Client: The target is a Uma2 family endonuclease from Kribbella: MRHEVVDGLLIVSYPPSSVHQQALDNLFAQLTGPCPEHLEVLREPTDFRPSDQRRLLPDLLVVPSEESTSRRVAQVALVVEVIQPTTRMVDQLLKRALYEETGVPAYWMLDAEEMTLTVLEMEGGRYVERAVVGEGGVFEAEVPFPVRVGVSRSRG

The starting design is a 77-residue minibinder: GRIERLLERARRTFEGLEPRLNPAPRRELEAAYRRFLDIAEQLGPGHPILARWIEEFIDEMRAFYRRHLARQRAAAQ

A model of the two together, with the target as the first chain:
């Protein structure tokens, strides 16, 4: 069980399923290899604390390297969250709105059941959908750094 | 005010869509709506994300319905 705090609201959630964990592990590997020295790819147990009122546990983070000396980071370049649309319809939308209001530059949503990666990027104070990548597809990201990413169930 | 009107729109949307769904997606939408109300109450009417989140939830209820309408029609044939 994960516990996140948002401005006095407690959000309790189950960890991602094994299918989503495999997809997340694959995405982590895809990001870590090409990640430049000024950035670092992190995951649990590192939490994101943009303020004293907010403690979030993104499934994956990309942060400036100077932030990575702590298990608690205040600035991020990318947040990745696993989604479960049949059970998280409300909570996913809430987190999207929170990351947007917080000012996180890029927010990616990973659905290993649908085999999709949805890419949102901040433009003019709002998230804009840059891409929805299905199985076998590739997104060529420029934010947080130049990297080709795709959704994969296994492998490798 | 504004939040109260948005919450009323969410309620009318839910009530208009919920009875048109088959039992399983209906229960799913009901659970989502109850959780939505609980979170909205806890955040309070002054929370900076509330208006945008309510608007997005309204849109998501409609999208949820459209996805399941196609499935319901296919199952009926």
């Amino acid at each position: 069980m994960r516990h996140e705090v948002v401005d006095g609201l407690l959000i309790v959630s189950y960890p991602p399923s094994s299918v989503h964990q495999q997809a997340l592990d694959n995405l982590f590997a895809q990001l870590t290899g090409p990640c430049p020295e000024h950035l670092e790819v992190l995951r649990e147990p590192t939490d994101f604390r943009p303020s004293d009122q907010r403690r979030l546990l993104p499934d994956l983070l990309v942060v400036p390297s100077e932030e990575s000396t702590s298990r608690r980071v205040a600035q991020v370049a990318l947040v990745v969250e696993v989604i479960q649309p049949t059970t998280r319809m409300v909570d996913q939308l809430l987190k999207r709105a929170l990351y947007e209001e917080t000012g996180v530059p890029a927010y990616w949503m990973l659905d290993a059941e649908e085999m999709t990666l949805t890419v949102l990027e901040m433009e003019g104070g709002r998230y804009v959908e840059r891409a929805v990548v299905g199985e076998g597809g590739v997104f060529e990201a420029e934010v947080p750094f130049p990297v080709r990413v795709g959704v994969s169930r296994s492998r490798g | 005010g504004r939040i109260e009107r948005l919450l009323e729109r969410a309620r009318r949307t839910f009530e208009g869509l919920e009875p048109r769904l088959n039992p399983a997606p209906r229960r799913e939408l009901e659970a989502a709506y109850r959780r939505f109300l609980d979170i909205a109450e806890q955040l309070g009417p002054g929370h900076p994300i509330l208006a945008r989140w309510i608007e997005e939830f309204i849109d998501e209820m409609r999208a949820f319905y459209r996805r399941h309408l196609a499935r319901q029609r296919a199952a009926a044939q």

How does it sit?

Consultant: Every structure and binding outcome here is computed rather than measured. The binder lays helices 2 and 3 against the target. Its F36, I39, I49, W53, F57 and F64 cover a nonpolar helical surface formed by target M89, V90, L93, L94, A97 and L98, while its Q42 and L43 rest on the target's strand residue L9. Binder R35 and R52 make salt bridges to target D91 and E100. From the connecting loop, binder H47 hydrogen-bonds to target D7.

Client: If the binder carries I39→A and W53→F, does binding get stronger?

Consultant: Yes, it is predicted to, and this variant becomes the running best. In helix 2, A39 gives up target L94 and only grazes L9. In helix 3, F53 loses tryptophan's hydrogen bond to the backbone of target V90 but still covers V90, L93 and L94. Binder F57 also gains target L93. Smaller side chains may let the helices settle better, though neither swap can take the credit alone.

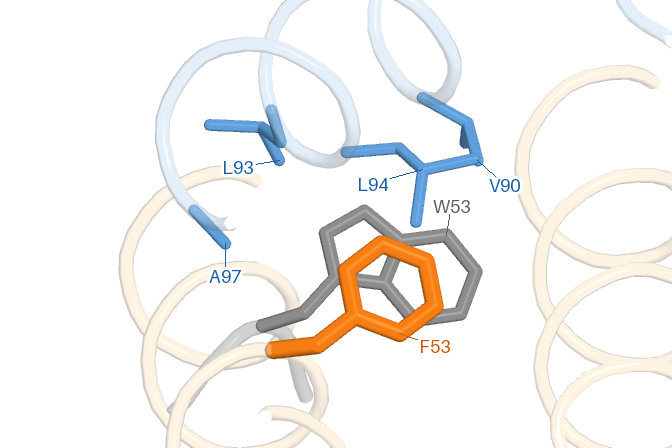
W53→F beside target V90, L93 and L94, with the old side chain gray, the new one orange and target residues blue. Each close-up shows one of several predicted models, with close polar atoms joined by dashes; the text counts only contacts that most of the models share.

Client: Relative to the running best, should H47→Y raise or lower binding?

Consultant: Lower it, most likely. Like histidine, tyrosine at this loop position leans on target D7 and hydrogen-bonds to it. The contacts don't explain the loss, though the larger ring may be harder to accommodate.

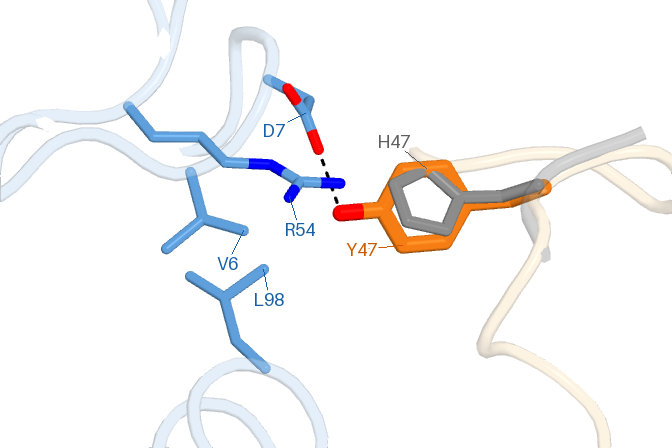
H47→Y near target V6, D7, R54 and L98.

Client: Evaluate I49→N: better binder, worse or equivalent?

Consultant: Worse, by prediction. In helix 3, isoleucine nestles against target A97, L98 and E101. Asparagine keeps only E101, adding a hydrogen bond that apparently cannot repay the lost nonpolar contact.

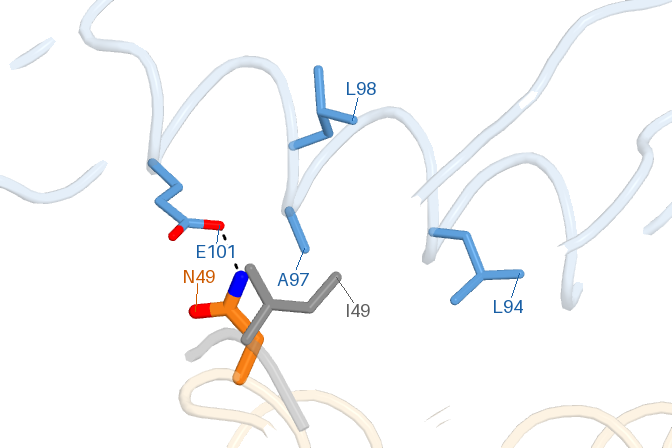
I49→N facing target A97, L98 and E101.

Client: Does I49→V with H68→Q damage the interface?

Consultant: No, predicted binding holds. Valine retains target A97, L98 and E101, suggesting that a slightly smaller branched hydrocarbon suffices. Binder position 68, further along helix 3, has no lasting target contact with either residue. With no gain, neither swap carries forward.

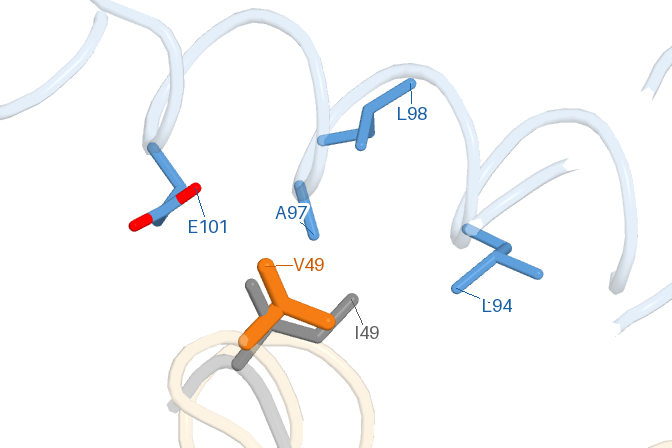
I49→V beside target A97, L98 and E101.

Client: Any binding benefit from F64→M?

Consultant: No benefit and no harm is predicted. The helix 3 phenylalanine lies against target M89, which methionine only brushes. Binder F57 picks up that target residue, perhaps compensating.

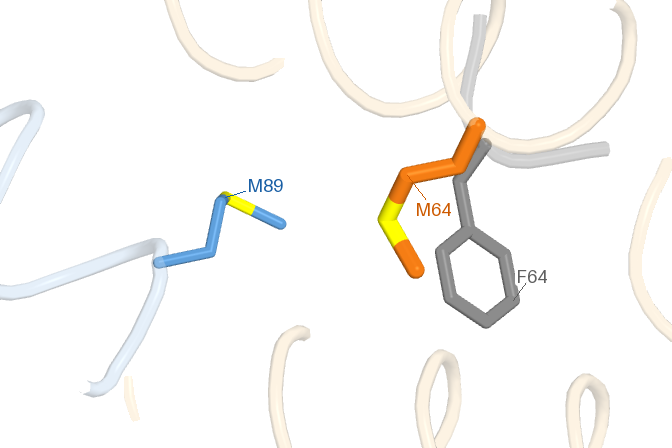
F64→M next to target M89.

Client: What's the effect of E56→R?

Consultant: Neutral, as modelled. This helix 3 glutamate just skims target L93. Arginine forms a salt bridge with target E100 but also approaches the target's positive R96, so attraction and repulsion may cancel.

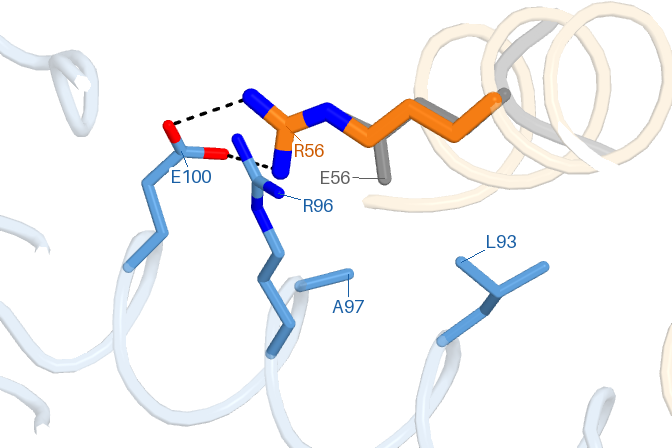
E56→R among target L93, R96, A97 and E100.

Client: Would the binder hold more tightly with P48→R?

Consultant: No, predicted binding stays about the same. The loop proline rests on target E101. Arginine keeps that contact and adds a salt bridge, but its charge comes near target R54, which plausibly offsets the gain.

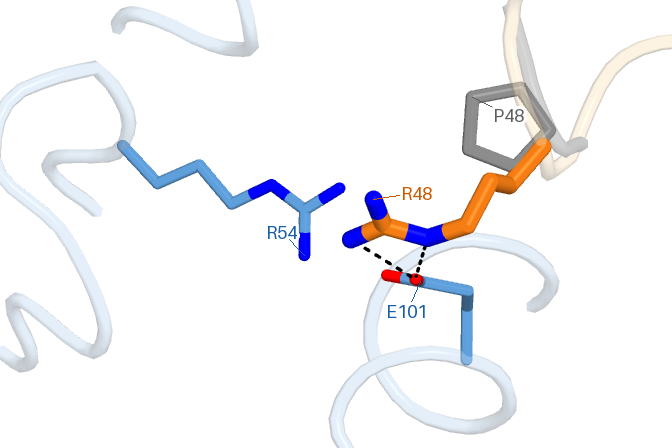
P48→R with target R54 and E101.

Client: Would you expect I49→T to raise or lower binding against the running best?

Consultant: Lower it, the prediction says. Threonine keeps target A97 but loses L98 and E101. It is about the size of the tolerated valine, so its polar hydroxyl is the likely problem. Asparagine's result fits the same preference for a nonpolar side chain.

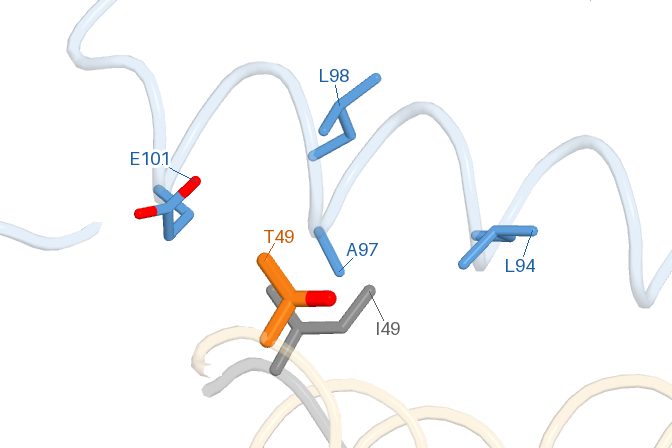
I49→T opposite target A97, L98 and E101.

Client: Is the F36→Q variant better, worse or equivalent?

Consultant: Equivalent in predicted binding. The helix 2 ring sits on target V90, which glutamine hardly reaches. Meanwhile binder E56 gains a salt bridge to target R96, and binder F57 meets target M89. Either these compensate or the ring contributes little.

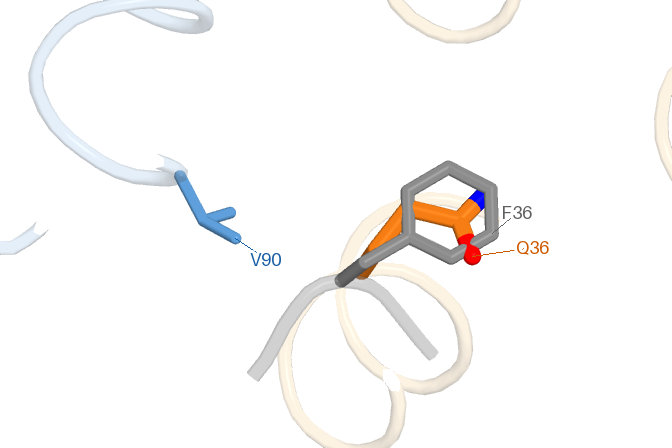
F36→Q beside target V90.

Client: Can you tell me whether I58→R harms the interface?

Consultant: Binding is expected to hold. Although position 58 belongs to helix 3, neither side chain engages the target consistently, which probably explains why such a different residue is tolerated.

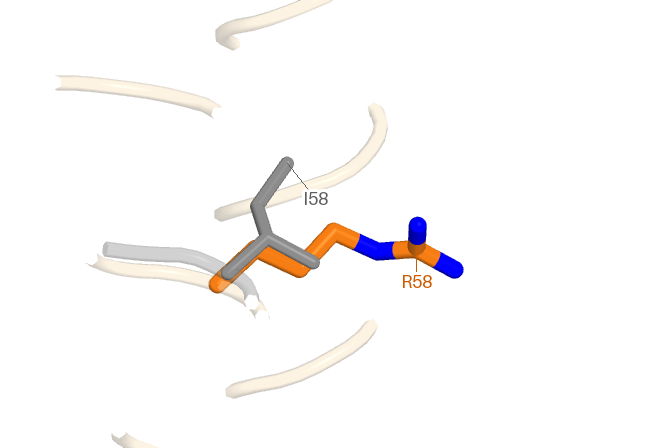
I58→R, with no target residue close enough to draw.

Client: Any benefit from pairing P48→R with R52→W?

Consultant: None; the pair is a predicted liability. Binder R48 again bridges to target E101. In helix 3, W52 lies against target E100 but forfeits arginine's salt bridge to it, while also removing a like charge near target R126. Since P48→R alone is neutral, suspicion falls on R52→W and the lost bridge, although the swaps could interact.

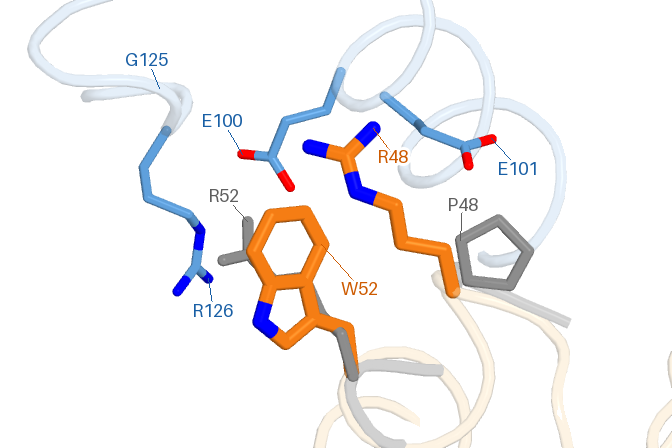
R52→W and P48→R near target E100, E101 and R126.

Client: What does Q42→M do to binding?

Consultant: Nothing, by prediction. Both side chains reach from helix 2 to target L9, and binder A39 now settles against that leucine too. Extra nonpolar character here seems to buy little.

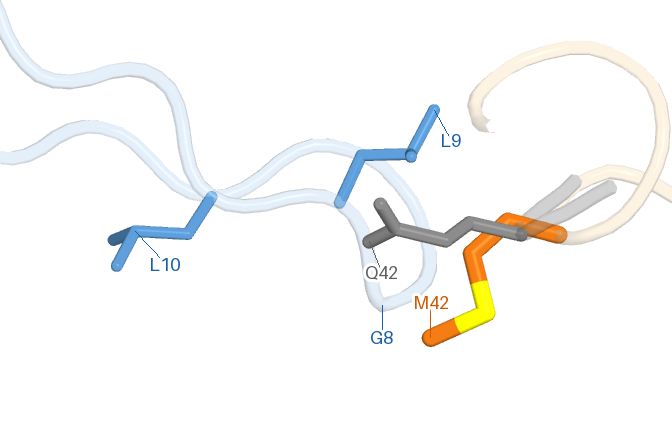
Q42→M alongside target G8, L9 and L10.

Client: If the binder carries H47→S, does binding strengthen?

Consultant: Yes, predicted binding strengthens, and S47 joins A39 and F53 in the running best. Histidine's hydrogen bond and packing with target D7 give way to a glancing contact. Binder E56 gains a salt bridge to target R96, but that also appears in the poorer tyrosine variant, so the contacts offer no clear explanation. Taken together, serine, histidine and tyrosine suggest that this loop position prefers a small residue.

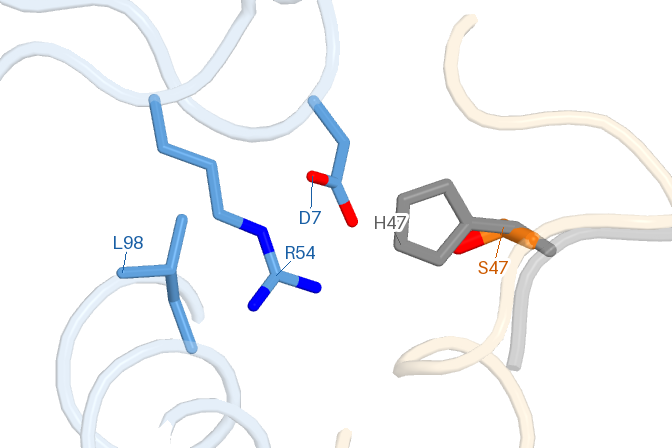
H47→S near target D7, R54 and L98.

Client: Should L43→R with F57→S raise or lower binding relative to that running best?

Consultant: Lower it, most likely. In helix 2, L43 contacts target L9 and L94, whereas arginine finds no stable partner. In helix 3, F57 covers target M89, V90 and L93, whereas serine only grazes L93. The binder shifts, gaining contacts with target P85, T86 and R88 but losing others, including the bridge from its R35 to target D91. Lost hydrophobic packing is the probable cause, though the blame can't be divided between the swaps.

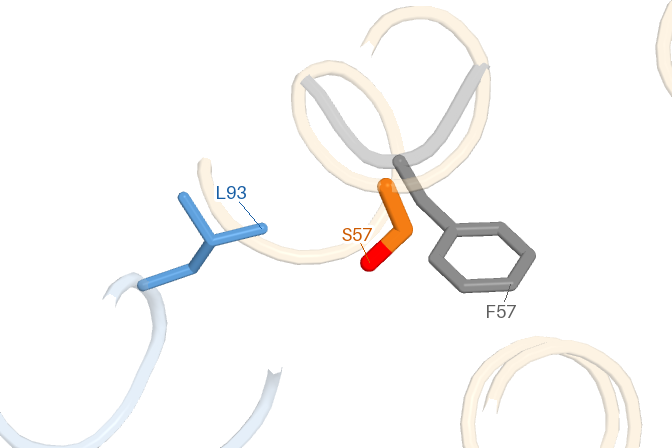
F57→S near target L93, with the old binder laid onto the new pose.

Client: How does R35→S rate: better, worse or equivalent?

Consultant: Equivalent, as computed. This helix 2 position trades its salt bridge with target D91 for a hydrogen bond to target R88, and stays against V90. A few other packing contacts change as well. The bridge appears replaceable.

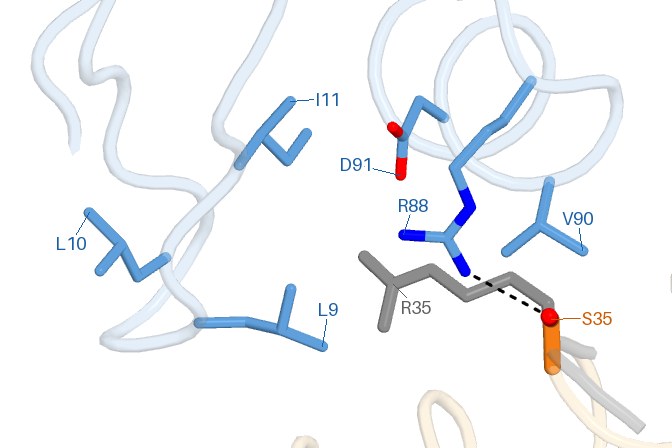
R35→S among target R88, V90 and D91.

Client: Do E28→H and A39→W together damage the interface?

Consultant: No, modelled binding holds steady. Both are in helix 2. Position 28 goes from no lasting contact to a light touch on target M89. Where alanine meets only target L94, tryptophan also spreads over L9, I11, V90 and D91. That broader coverage brings the pair no net gain, for reasons the contacts don't reveal, so the running best keeps E28 and A39.

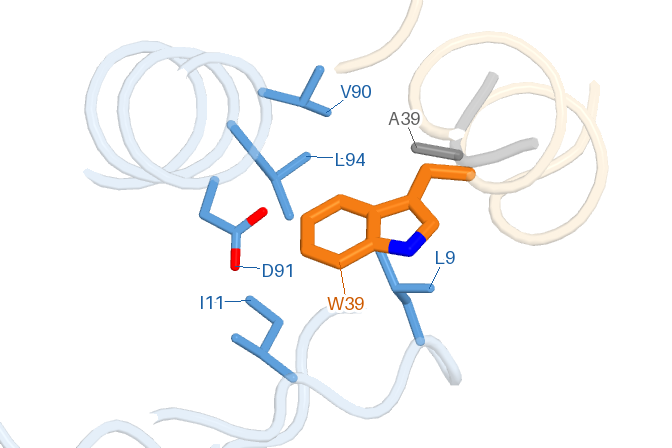
A39→W against target L9, I11, V90, D91 and L94.

Client: Is there any binding benefit from E56→L?

Consultant: Yes, a predicted benefit, and the swap enters the running best. Glutamate bridges to target R96 but sits near the negative E100. Leucine instead lies against target L93, R96 and A97. With opposite target charges side by side, glutamate and arginine each face some repulsion. Leucine probably wins by avoiding that conflict and extending the nonpolar contact.

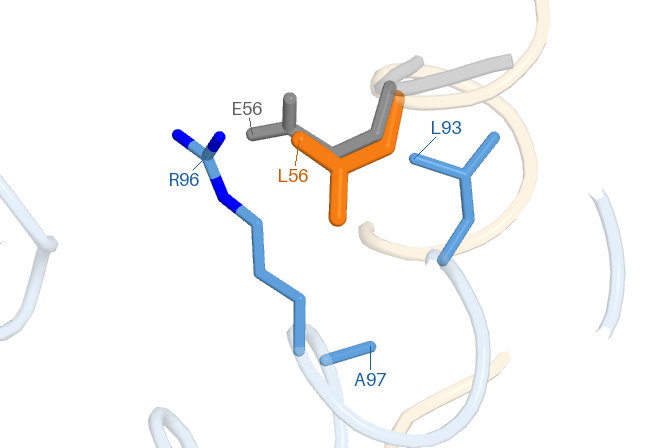
E56→L beside target L93, R96 and A97.

Client: And the effect of R9→L?

Consultant: Neutral, according to the prediction. Binder position 9 is in helix 1, and neither arginine nor leucine there makes sustained contact with the target. The arginine stays.

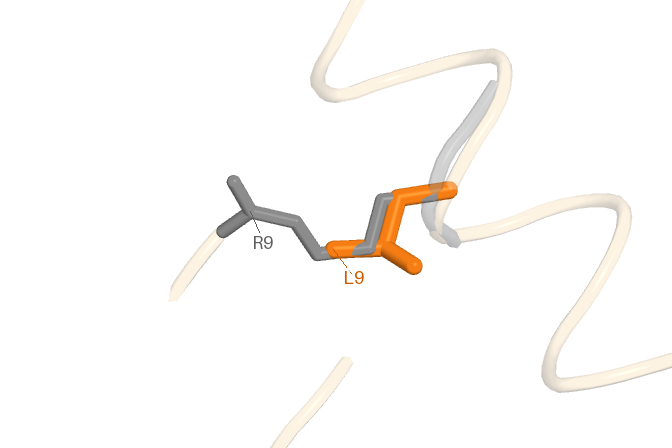
R9→L in the binder, with no target residue near enough to show.

Client: Which design is best overall?

Consultant: The one carrying I39→A, H47→S, W53→F and E56→L. Its predicted binding is far better than the starting design's, and its interface is modelled with confidence.

Its sequence is: GRIERLLERARRTFEGLEPRLNPAPRRELEAAYRRFLDAAEQLGPGSPILARFIELFIDEMRAFYRRHLARQRAAAQ

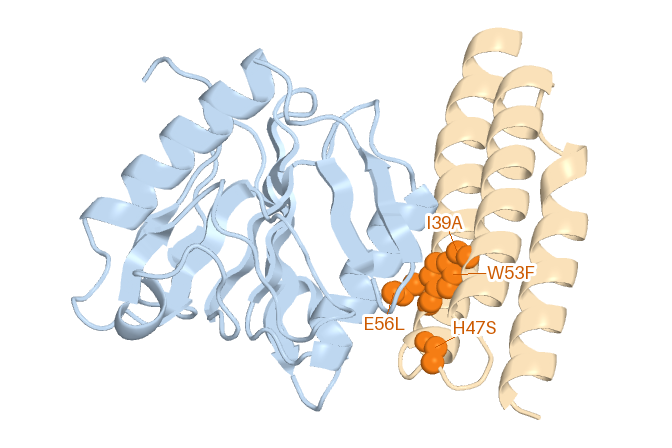
The whole final complex, with the target pale blue, the binder pale orange and side chains that differ from the start as orange spheres.

Client: So what does this target want from a binder?

Consultant: The predictions favor a nonpolar face over the target's helical surface from M89 to L98. Binder F53 and F57 cover target V90 and L93, binder L43 spans target L9 and L94, and leucine at 56 does better than either charge tried. Position 49 needs a hydrophobic side chain, such as isoleucine or valine, against target A97 and L98. Around that face, the predictions favor a small serine at loop position 47 and keeping binder R52 paired with target E100. Alanine at 39 does well alongside F53, though there is room for a larger residue. Binder positions 35, 36, 42, 48 and 64 touch the target in the starting design yet tolerate the single swaps tried.

They disfavor polar residues at 49, tyrosine at 47, probably tryptophan at 52, and replacing L43 and F57 together with charged or polar side chains. A new salt bridge brings no predicted gain where it also puts like charges together, so the better prospect is to keep the nonpolar surface well covered.